A phenylalanine sits in a loop at one edge of our site, and from it a strip of largely hydrophobic surface runs across a strand and a helix, bordered by acidic side chains. The target was TsaE, a tRNA threonylcarbamoyladenosine biosynthesis protein from Thermotoga, and the binder was a 63-residue miniprotein that met it with two helices.

The target: MTVAKFRGLDETNLKELGKTLVKYLRGRETLVLVGELGSGKTTFVKGMVGGMGLNEDVVRSPTFTLMNVYVGRITIYHLDLYRLEKPDFLLFDVESLIEEDEGVIVVEWGDLYENFWPESSIRVKIEIESENERTVTLEIPEEVNYLVEAVREFEEKVQGS

The starting binder: MSGGMSYEEARRRALEARAPFQEAQERFVRRRERGEATDEDYQEFASRFRIFIRYLREYKRAR

The predicted pose of the binder on its target:
């Protein structure tokens, strides 16, 4: 397990982190986005989608959406489980639909179902420090340690020196 | 006389399938929250998802 922590991130930095990370995804990863409402989970996904050369504006947090699909170099299944009950068997049905095709699962509020996700899942924890400041913690399992290169690249970008 | 789908046709079909999928999903989720969703509501959502994913896969292959 590699743990990387980035303090003092604004909205632009948060998008840049998503943009950098998506470059290193191989197309079968699971990312569990952890954070309170308004922490920046959707902003991070906008960065990922933009990093594939797609229009970020397609990334929405609409009232009645469970799943969005973005297709670039890889396929991203963007799940938002905020509206699901705990437990909610709909999650199993949706997961079964996704398994019919390969892709990266990016799930908001997936920590409500901790044991559902594979042990190889990357956790992206976004904490609100102030109105314009976030702390992001990446937990990268050994199974996907090739993603540590994304951490190194992003460190170089945010140091700016 | 190639039988393959062109990039532009694959893209168009994927874009056309997106809205029906989104609408079926929104209907299903909304009705579920009100305790009104049926197996048929779920099956419409699932069917539209499979159609959308099929055309997205063809679009990805044509690129």
């Amino acid at each position: 397990m590699t743990v990387a922590k980035f303090r003092g991130l604004d909205e632009t930095n948060l998008k840049e982190l998503g943009k950098t990370l998506v470059k290193y995804l191989r197309g079968r990863e699971t990312l569990v986005l952890v954070g309170e409402l308004g922490s920046g989970k959707t902003t991070f996904v906008k960065g990922m989608v933009g990093g594939m050369g797609l229009n970020e504006d397609v990334v929405r947090s609409p009232t009645f959406t469970l799943m969005n699909v973005y297709v670039g170099r890889i396929t991203i299944y963007h799940l938002d489980l905020y509206r699901l009950e705990k437990p909610d068997f709909l999650l199993f049905d949706v997961e079964s639909l996704i398994e019919e095709d390969e892709g990266v699962i990016v799930v908001e509020w997936g920590d409500l179902y901790e044991n559902f996700w594979p042990e190889s899942s990357i956790r992206v924890k976004i904490e609100i420090e102030s109105e314009n400041e976030r702390t992001v913690t990446l937990e990268i399992p050994e199974e996907v340690n090739y993603l540590v290169e994304a951490v190194r690249e992003f460190e170089e970008k945010v140091q700016g020196s | 006389m190639s039988g393959g789908m062109s990039y532009e046709e694959a893209r168009r079909r994927a874009l056309e399938a997106r809205a029906p999928f989104q609408e079926a999903q929104e209907r299903f989720v909304r009705r579920r929250e009100r305790g009104e969703a049926t197996d048929e509501d779920y099956q419409e959502f699932a069917s539209r998802f499979r159609i959308f994913i099929r055309y997205l896969r063809e679009y990805k292959r044509a690129r």

Every structure and effect on binding here came from a computer prediction, and none was measured. Each step was compared with the reference, the best design up to then. Below, residues numbered 64 or higher are the target's, and the others are the binder's.

## Step 1: R32N, L56Y

The binder's Arg32, on its first helix, made a salt bridge with Asp88 and touched Leu90, while Leu56, on its second, rested on Val71. Replacing both was predicted to destabilize the complex severely. No reliable binding arrangement emerged, so the cause could only be guessed: perhaps the lost charge, perhaps tyrosine's bulk.

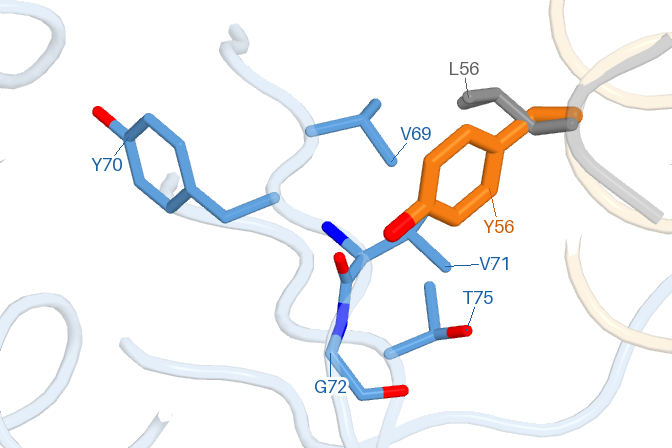
L56Y is overlaid on the earlier pose near Val71, with the old side chain gray, the new orange and target residues blue. In every panel, a dashed line is a polar contact in that particular model; only those that persist from model to model count as bonds in the text.

## Step 2: R50I, F52Y

On the second helix, Arg50 lay against Leu97 and paired with Glu100, and Phe52 covered Val69. These changes were predicted to be very harmful. The binder could not be placed with confidence. Isoleucine cannot form a salt bridge, and a hydroxyl may have suited the valine poorly.

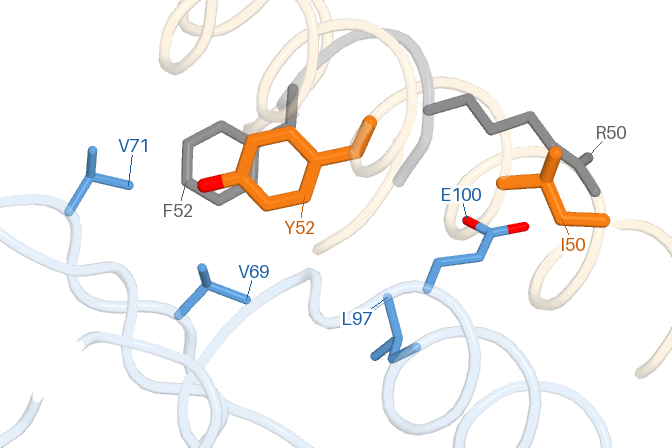
F52Y and R50I are shown with target Val69, Leu97 and Glu100.

## Step 3: E26L, V29Y

Glu26 and Val29, on the first helix, both leaned on that loop phenylalanine, the target's Phe64. The prediction was a large destabilization, with the binder's position uncertain. Tyrosine may have needed more room than valine left.

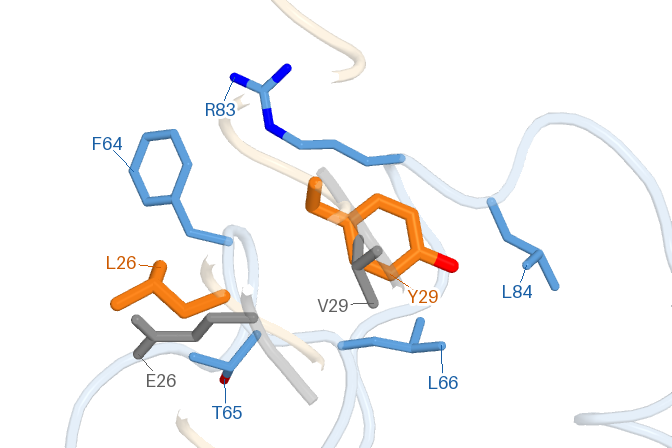
V29Y and E26L appear beside target Phe64, Thr65 and Leu66.

## Step 4: R32H, R50I

These changes removed the arginines that paired with Asp88 and Glu100. They were predicted to do great harm, and no dependable structure resulted. Giving up two positive charges beside acidic residues was a plausible cause.

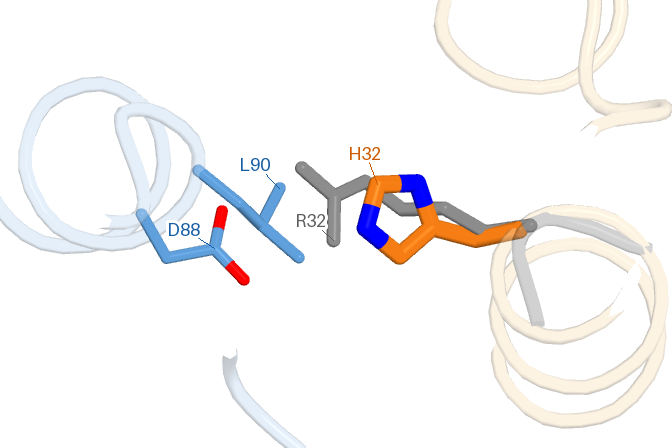
R32H is overlaid on the earlier pose by target Asp88 and Leu90.

## Step 5: I53P, R63L

Ile53 touched the target's Asp101, and the binder's last residue, Arg63, grazed Gly72. The variant was predicted to be far less stable as a complex, and its docking was unresolved. Proline, lacking a backbone amide hydrogen, probably disturbed the second helix.

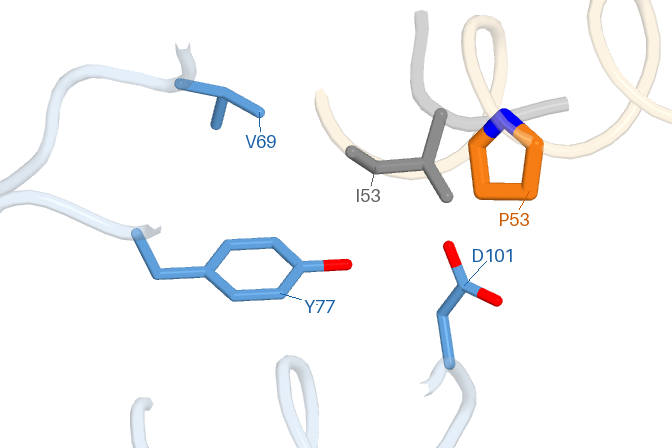
I53P is overlaid on the earlier pose near target Tyr77 and Asp101.

## Step 6: R50Q, K60Y

Arg50 bridged to Glu100, and Lys60, late in the second helix, lay on Val71. Exchanging them was predicted to be strongly harmful, leaving no trustworthy pose. Every variant lacking Arg50 had now fared badly, though always with a second change.

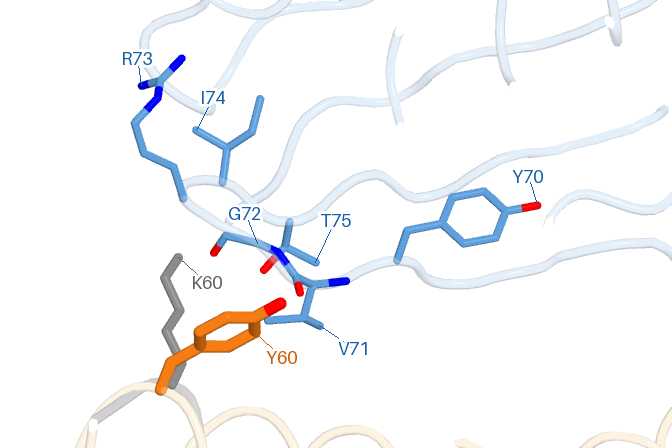
K60Y is overlaid on the earlier pose beside target Val71, Gly72 and Thr75.

## Step 7: R32Y, Q43E, A46M

Arg32 contacted Asp88 and Leu90. On the second helix, Gln43 had no lasting contact and Ala46 met Leu97. Together the changes were predicted to stabilize the complex greatly, and all three entered the reference.

Tyr32 lay against Leu84 and Phe89 and hydrogen-bonded to the backbone of Glu85. Met46 brushed the target's helix, and Glu43 made no steady contact. A ring with a polar tip seemed well suited to this partly hydrophobic loop, though its share of the gain was unknown. The gain came despite Arg32, Arg50 and Arg57 losing their salt bridges, so those pairings alone hardly explained the earlier results.

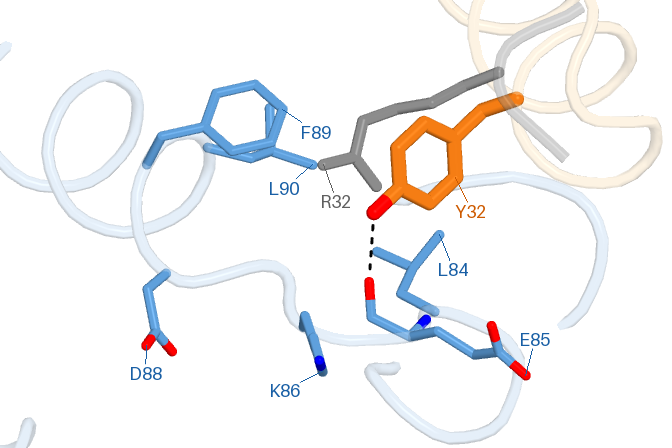
R32Y is shown with target Leu84, Glu85, Asp88 and Phe89.

## Step 8: F28T, F45M, R57P

Phe28, on the first helix, touched Leu90. On the second, Phe45 covered Leu66, Met67 and Leu90, and Arg57 met Glu100 and Asp101. A large loss of stability was predicted, with no convincing placement. Removing two central rings and putting proline in a helix offered several possible causes.

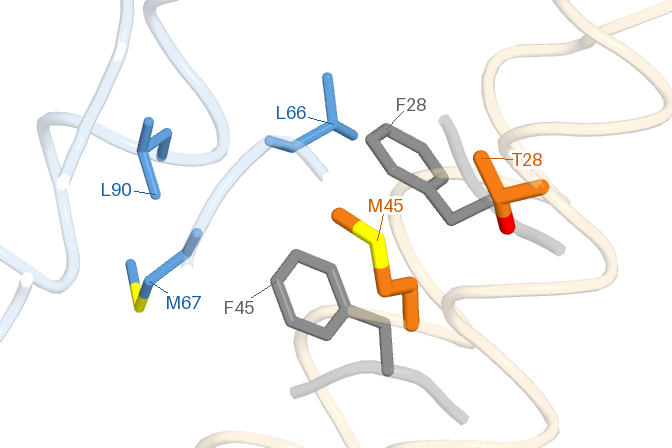
F45M and F28T are drawn with target Leu66, Met67 and Leu90.

## Step 9: F45I, R57K

Phe45 again gave up its place on Leu66, Met67 and Leu90, and Arg57 its place by the acidic pair. This was predicted to be very harmful, and the pose was unreliable. Since lysine kept the charge, the missing ring was the likelier cause.

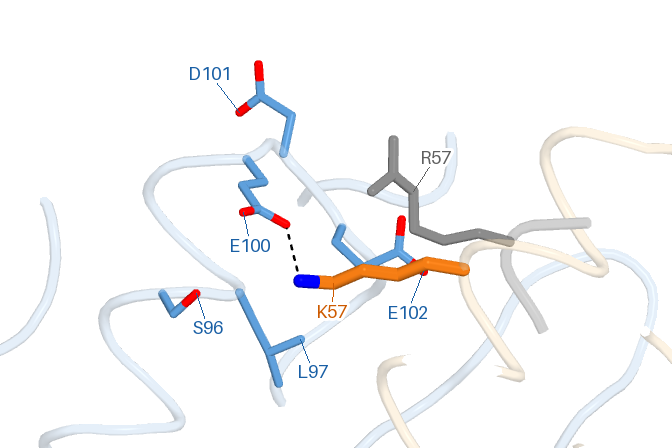
R57K is shown near target Leu97, Glu100 and Asp101.

## Step 10: F49Y, L56F

Phe49, midway along the second helix, sat among Met67, Tyr77, Val94, Leu97 and Ile98, and Leu56 touched Val71. Enlarging both was predicted to destabilize the complex sharply. No clear binding mode remained. Burying a hydroxyl may have been costly, or position 56 may have had no room for a ring.

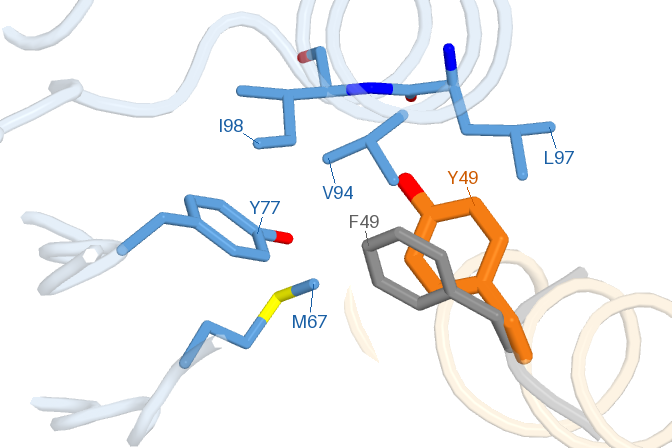
F49Y is overlaid on the earlier pose among target Met67, Tyr77, Val94, Leu97 and Ile98.

## Step 11: L15A, F21W

On the first helix, Leu15 had no steady target contact, and Phe21 rested on Met67 and Val69. The pair was predicted to be helpful, and both were carried forward. Trp21 kept those contacts and added Asn68, while Ala15 stayed out of the interface. The broader ring probably covered the strand better.

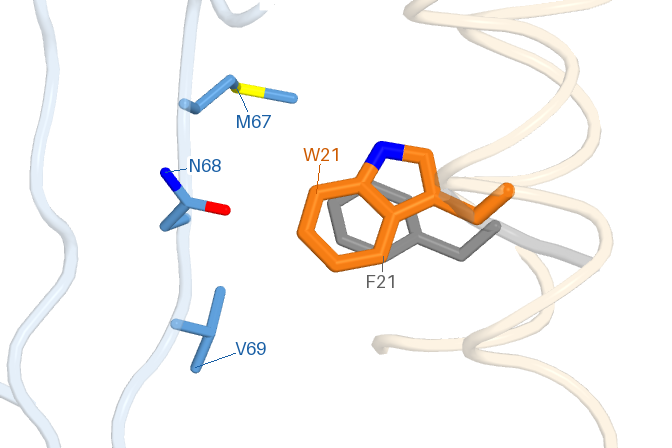
F21W is shown over target Met67, Asn68 and Val69.

## Step 12: Y7A, I53L

Tyr7, early in the first helix, lay outside the interface, and Ile53 now touched Tyr77. These changes were predicted to stabilize the complex and joined the reference. Leu53 reached Leu97 and Ile98 as well, and the binder's Gln22 gained a hydrogen bond to Asn68. With Ala7 making no contact, leucine's fit seemed the likelier reason.

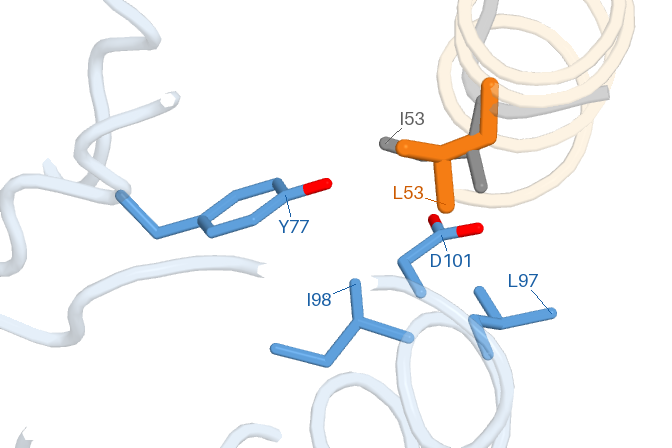
I53L appears with target Tyr77, Leu97 and Ile98.

## Step 13: Y32K, L53E

Tyr32 held Leu84 and the Glu85 backbone, while Leu53 nestled against Tyr77, Leu97 and Ile98. The predicted harm from replacing them was large. Lys32 kept Leu84 but lost the hydrogen bond, and Glu53 came close to Asp101, where like charges probably repelled.

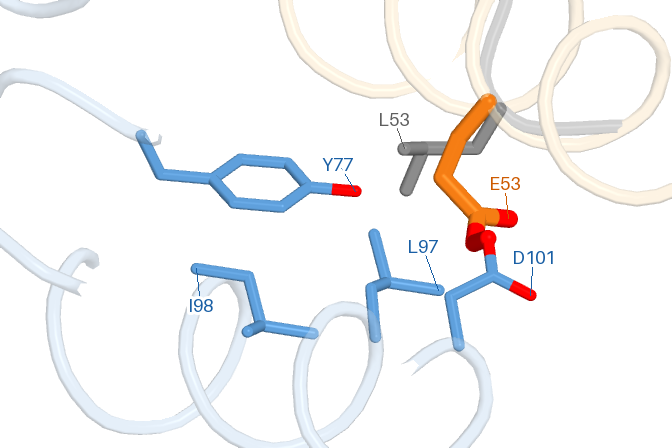
L53E is shown with target Tyr77, Leu97, Ile98 and Asp101.

## Step 14: F49L, R57N

Phe49 spanned Met67 and Leu97, and Arg57 bonded to Asp101 and the Leu97 backbone. The changes were predicted to destabilize the complex. Leu49 kept both neighbors, Asn57 merely touched Asp101, and the first helix lost its contacts with Asn68. A smaller side chain at 49 may have loosened the fit, though the lost bonds could also have mattered.

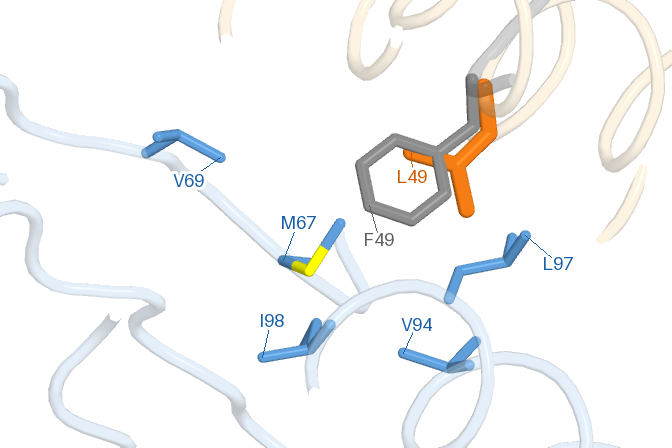
F49L is drawn with target Met67, Val94 and Leu97.

## Step 15: R18Q, F28M, F49K

Arg18, on the first helix, hydrogen-bonded to the Val69 backbone. Phe28 touched Leu66 and Phe89, and Phe49 touched Met67 and Leu97. The trio was predicted to be very harmful, and the binder shifted. Gln18 kept its bond, Met28 lost Leu66, and Lys49 bonded to Asp93 and Ser96. Those polar contacts apparently could not replace hydrophobic packing.

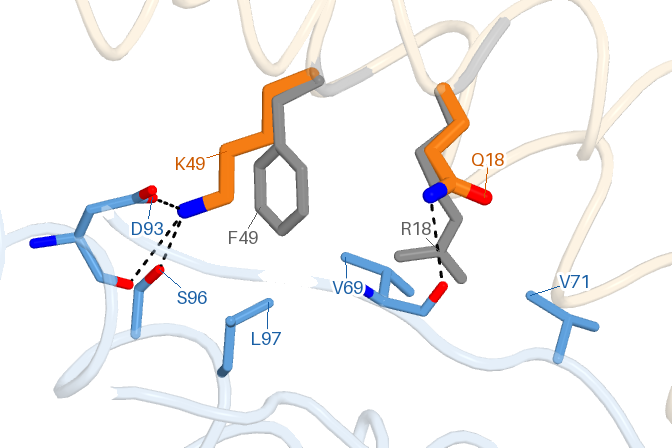
F49K and R18Q are shown with target Val69, Asp93 and Ser96, the old binder overlaid on the new pose.

## Step 16: Y32I, F49I

Here isoleucine replaced both Tyr32, which held Leu84 and Glu85, and Phe49, which spanned Met67 and Leu97. A large destabilization was predicted. Ile32 only skimmed the loop, and Ile49 lost Leu97. Both were probably too short.

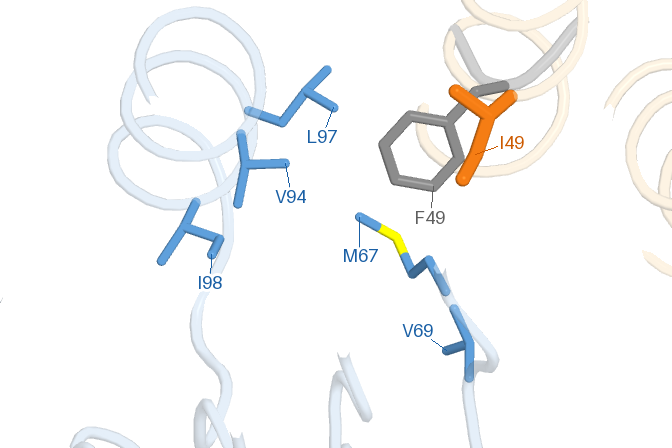
F49I appears among target Met67, Val69 and Leu97.

## Step 17: L53N, R57I

Leu53 lay on Tyr77, Leu97 and Ile98, and Arg57 bonded to Leu97 and Asp101. Changing both was predicted to be roughly harmless, and the reference stayed. Asn53 hydrogen-bonded to Tyr77, Ile57 lost steady contact, and Arg50 paired with Asp93. The new bonds may have offset the losses, suggesting that Arg57 was dispensable here.

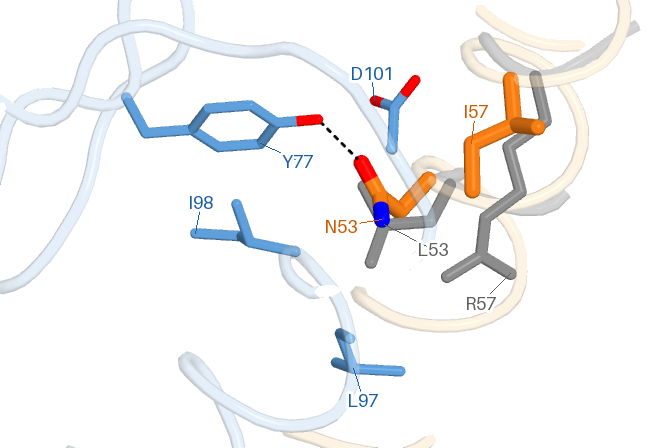
L53N and R57I are shown with target Tyr77, Leu97 and Asp101.

## Step 18: F28M, F45I

Phe28 touched Leu66 and Phe89, and Phe45 touched Met67 and Leu90. Substituting them was predicted to be harmful. Met28 kept only Leu66, which Ile45 just grazed. A new salt bridge from the binder's Asp39 to Lys86 apparently did not make up for the thinner packing.

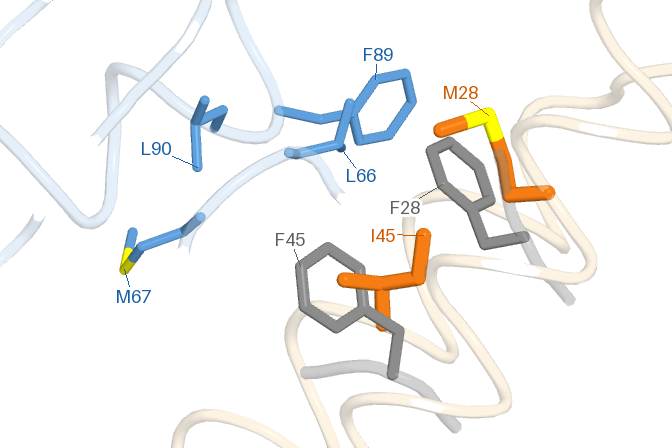
F45I and F28M are drawn with target Leu66, Met67, Phe89 and Leu90.

## Step 19: M5Y, L53F

Met5, in the binder's opening loop, had no steady contact, and Leu53 still lay on Tyr77, Leu97 and Ile98. The changes were predicted to stabilize the complex and were kept. Phe53 rested on Leu97 and Asp101, Met46 settled on Val94, and Lys60 reached Asp101. Tyr5 made no steady contact, so the new ring at 53 may have reseated the second helix, although some packing elsewhere was lost.

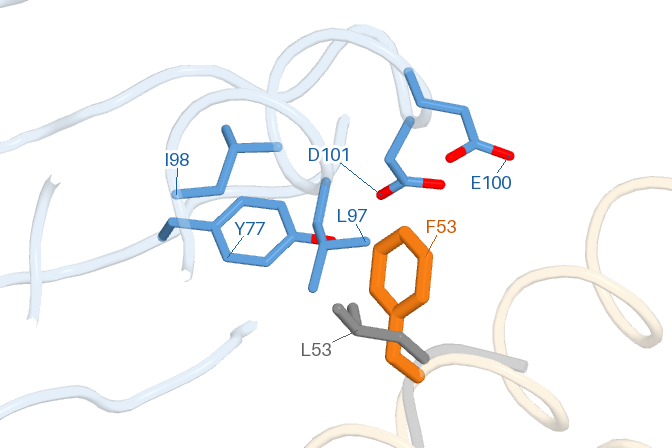
L53F is shown with target Tyr77, Leu97, Glu100 and Asp101.

## The resulting design

That last variant was the best overall, with a confidently modelled interface and a complex predicted to be far more stable than the starting one. It carried M5Y, Y7A, L15A, F21W, R32Y, Q43E, A46M and I53F.

Its sequence: MSGGYSAEEARRRAAEARAPWQEAQERFVRRYERGEATDEDYEEFMSRFRIFFRYLREYKRAR

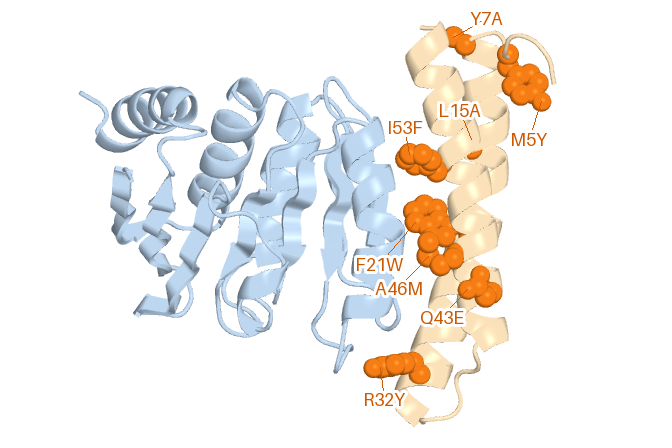
The final complex shows the target in pale blue and the binder in pale orange, with side chains that differ from the start as orange spheres.

## What the target wanted

The predictions favored aromatic rings along the binder's face: tryptophan at 21 over the target's Met67 to Val69, tyrosine at 32 against Leu84 and the Glu85 backbone, and phenylalanines at 28, 45 and 49 on Leu66, Phe89, Leu90, Met67 and Leu97. Position 53 did best with phenylalanine, then leucine, and tolerated asparagine in one pairing. Around this core, the best design kept Val29 on Phe64, Leu56 on Val71, hydrogen bonds to the strand from Arg18, Gln22 and Gln25, and positive side chains at 57 and 60 beside the acidic Glu100 and Asp101.

The predictions argued against replacing the three central phenylalanines or Tyr32, putting proline in the second helix, placing a ring at 56 or bringing an acid near Asp101. Because changes always came in groups, each preference remained an inference, but the broad pattern favored close hydrophobic packing over extra salt bridges.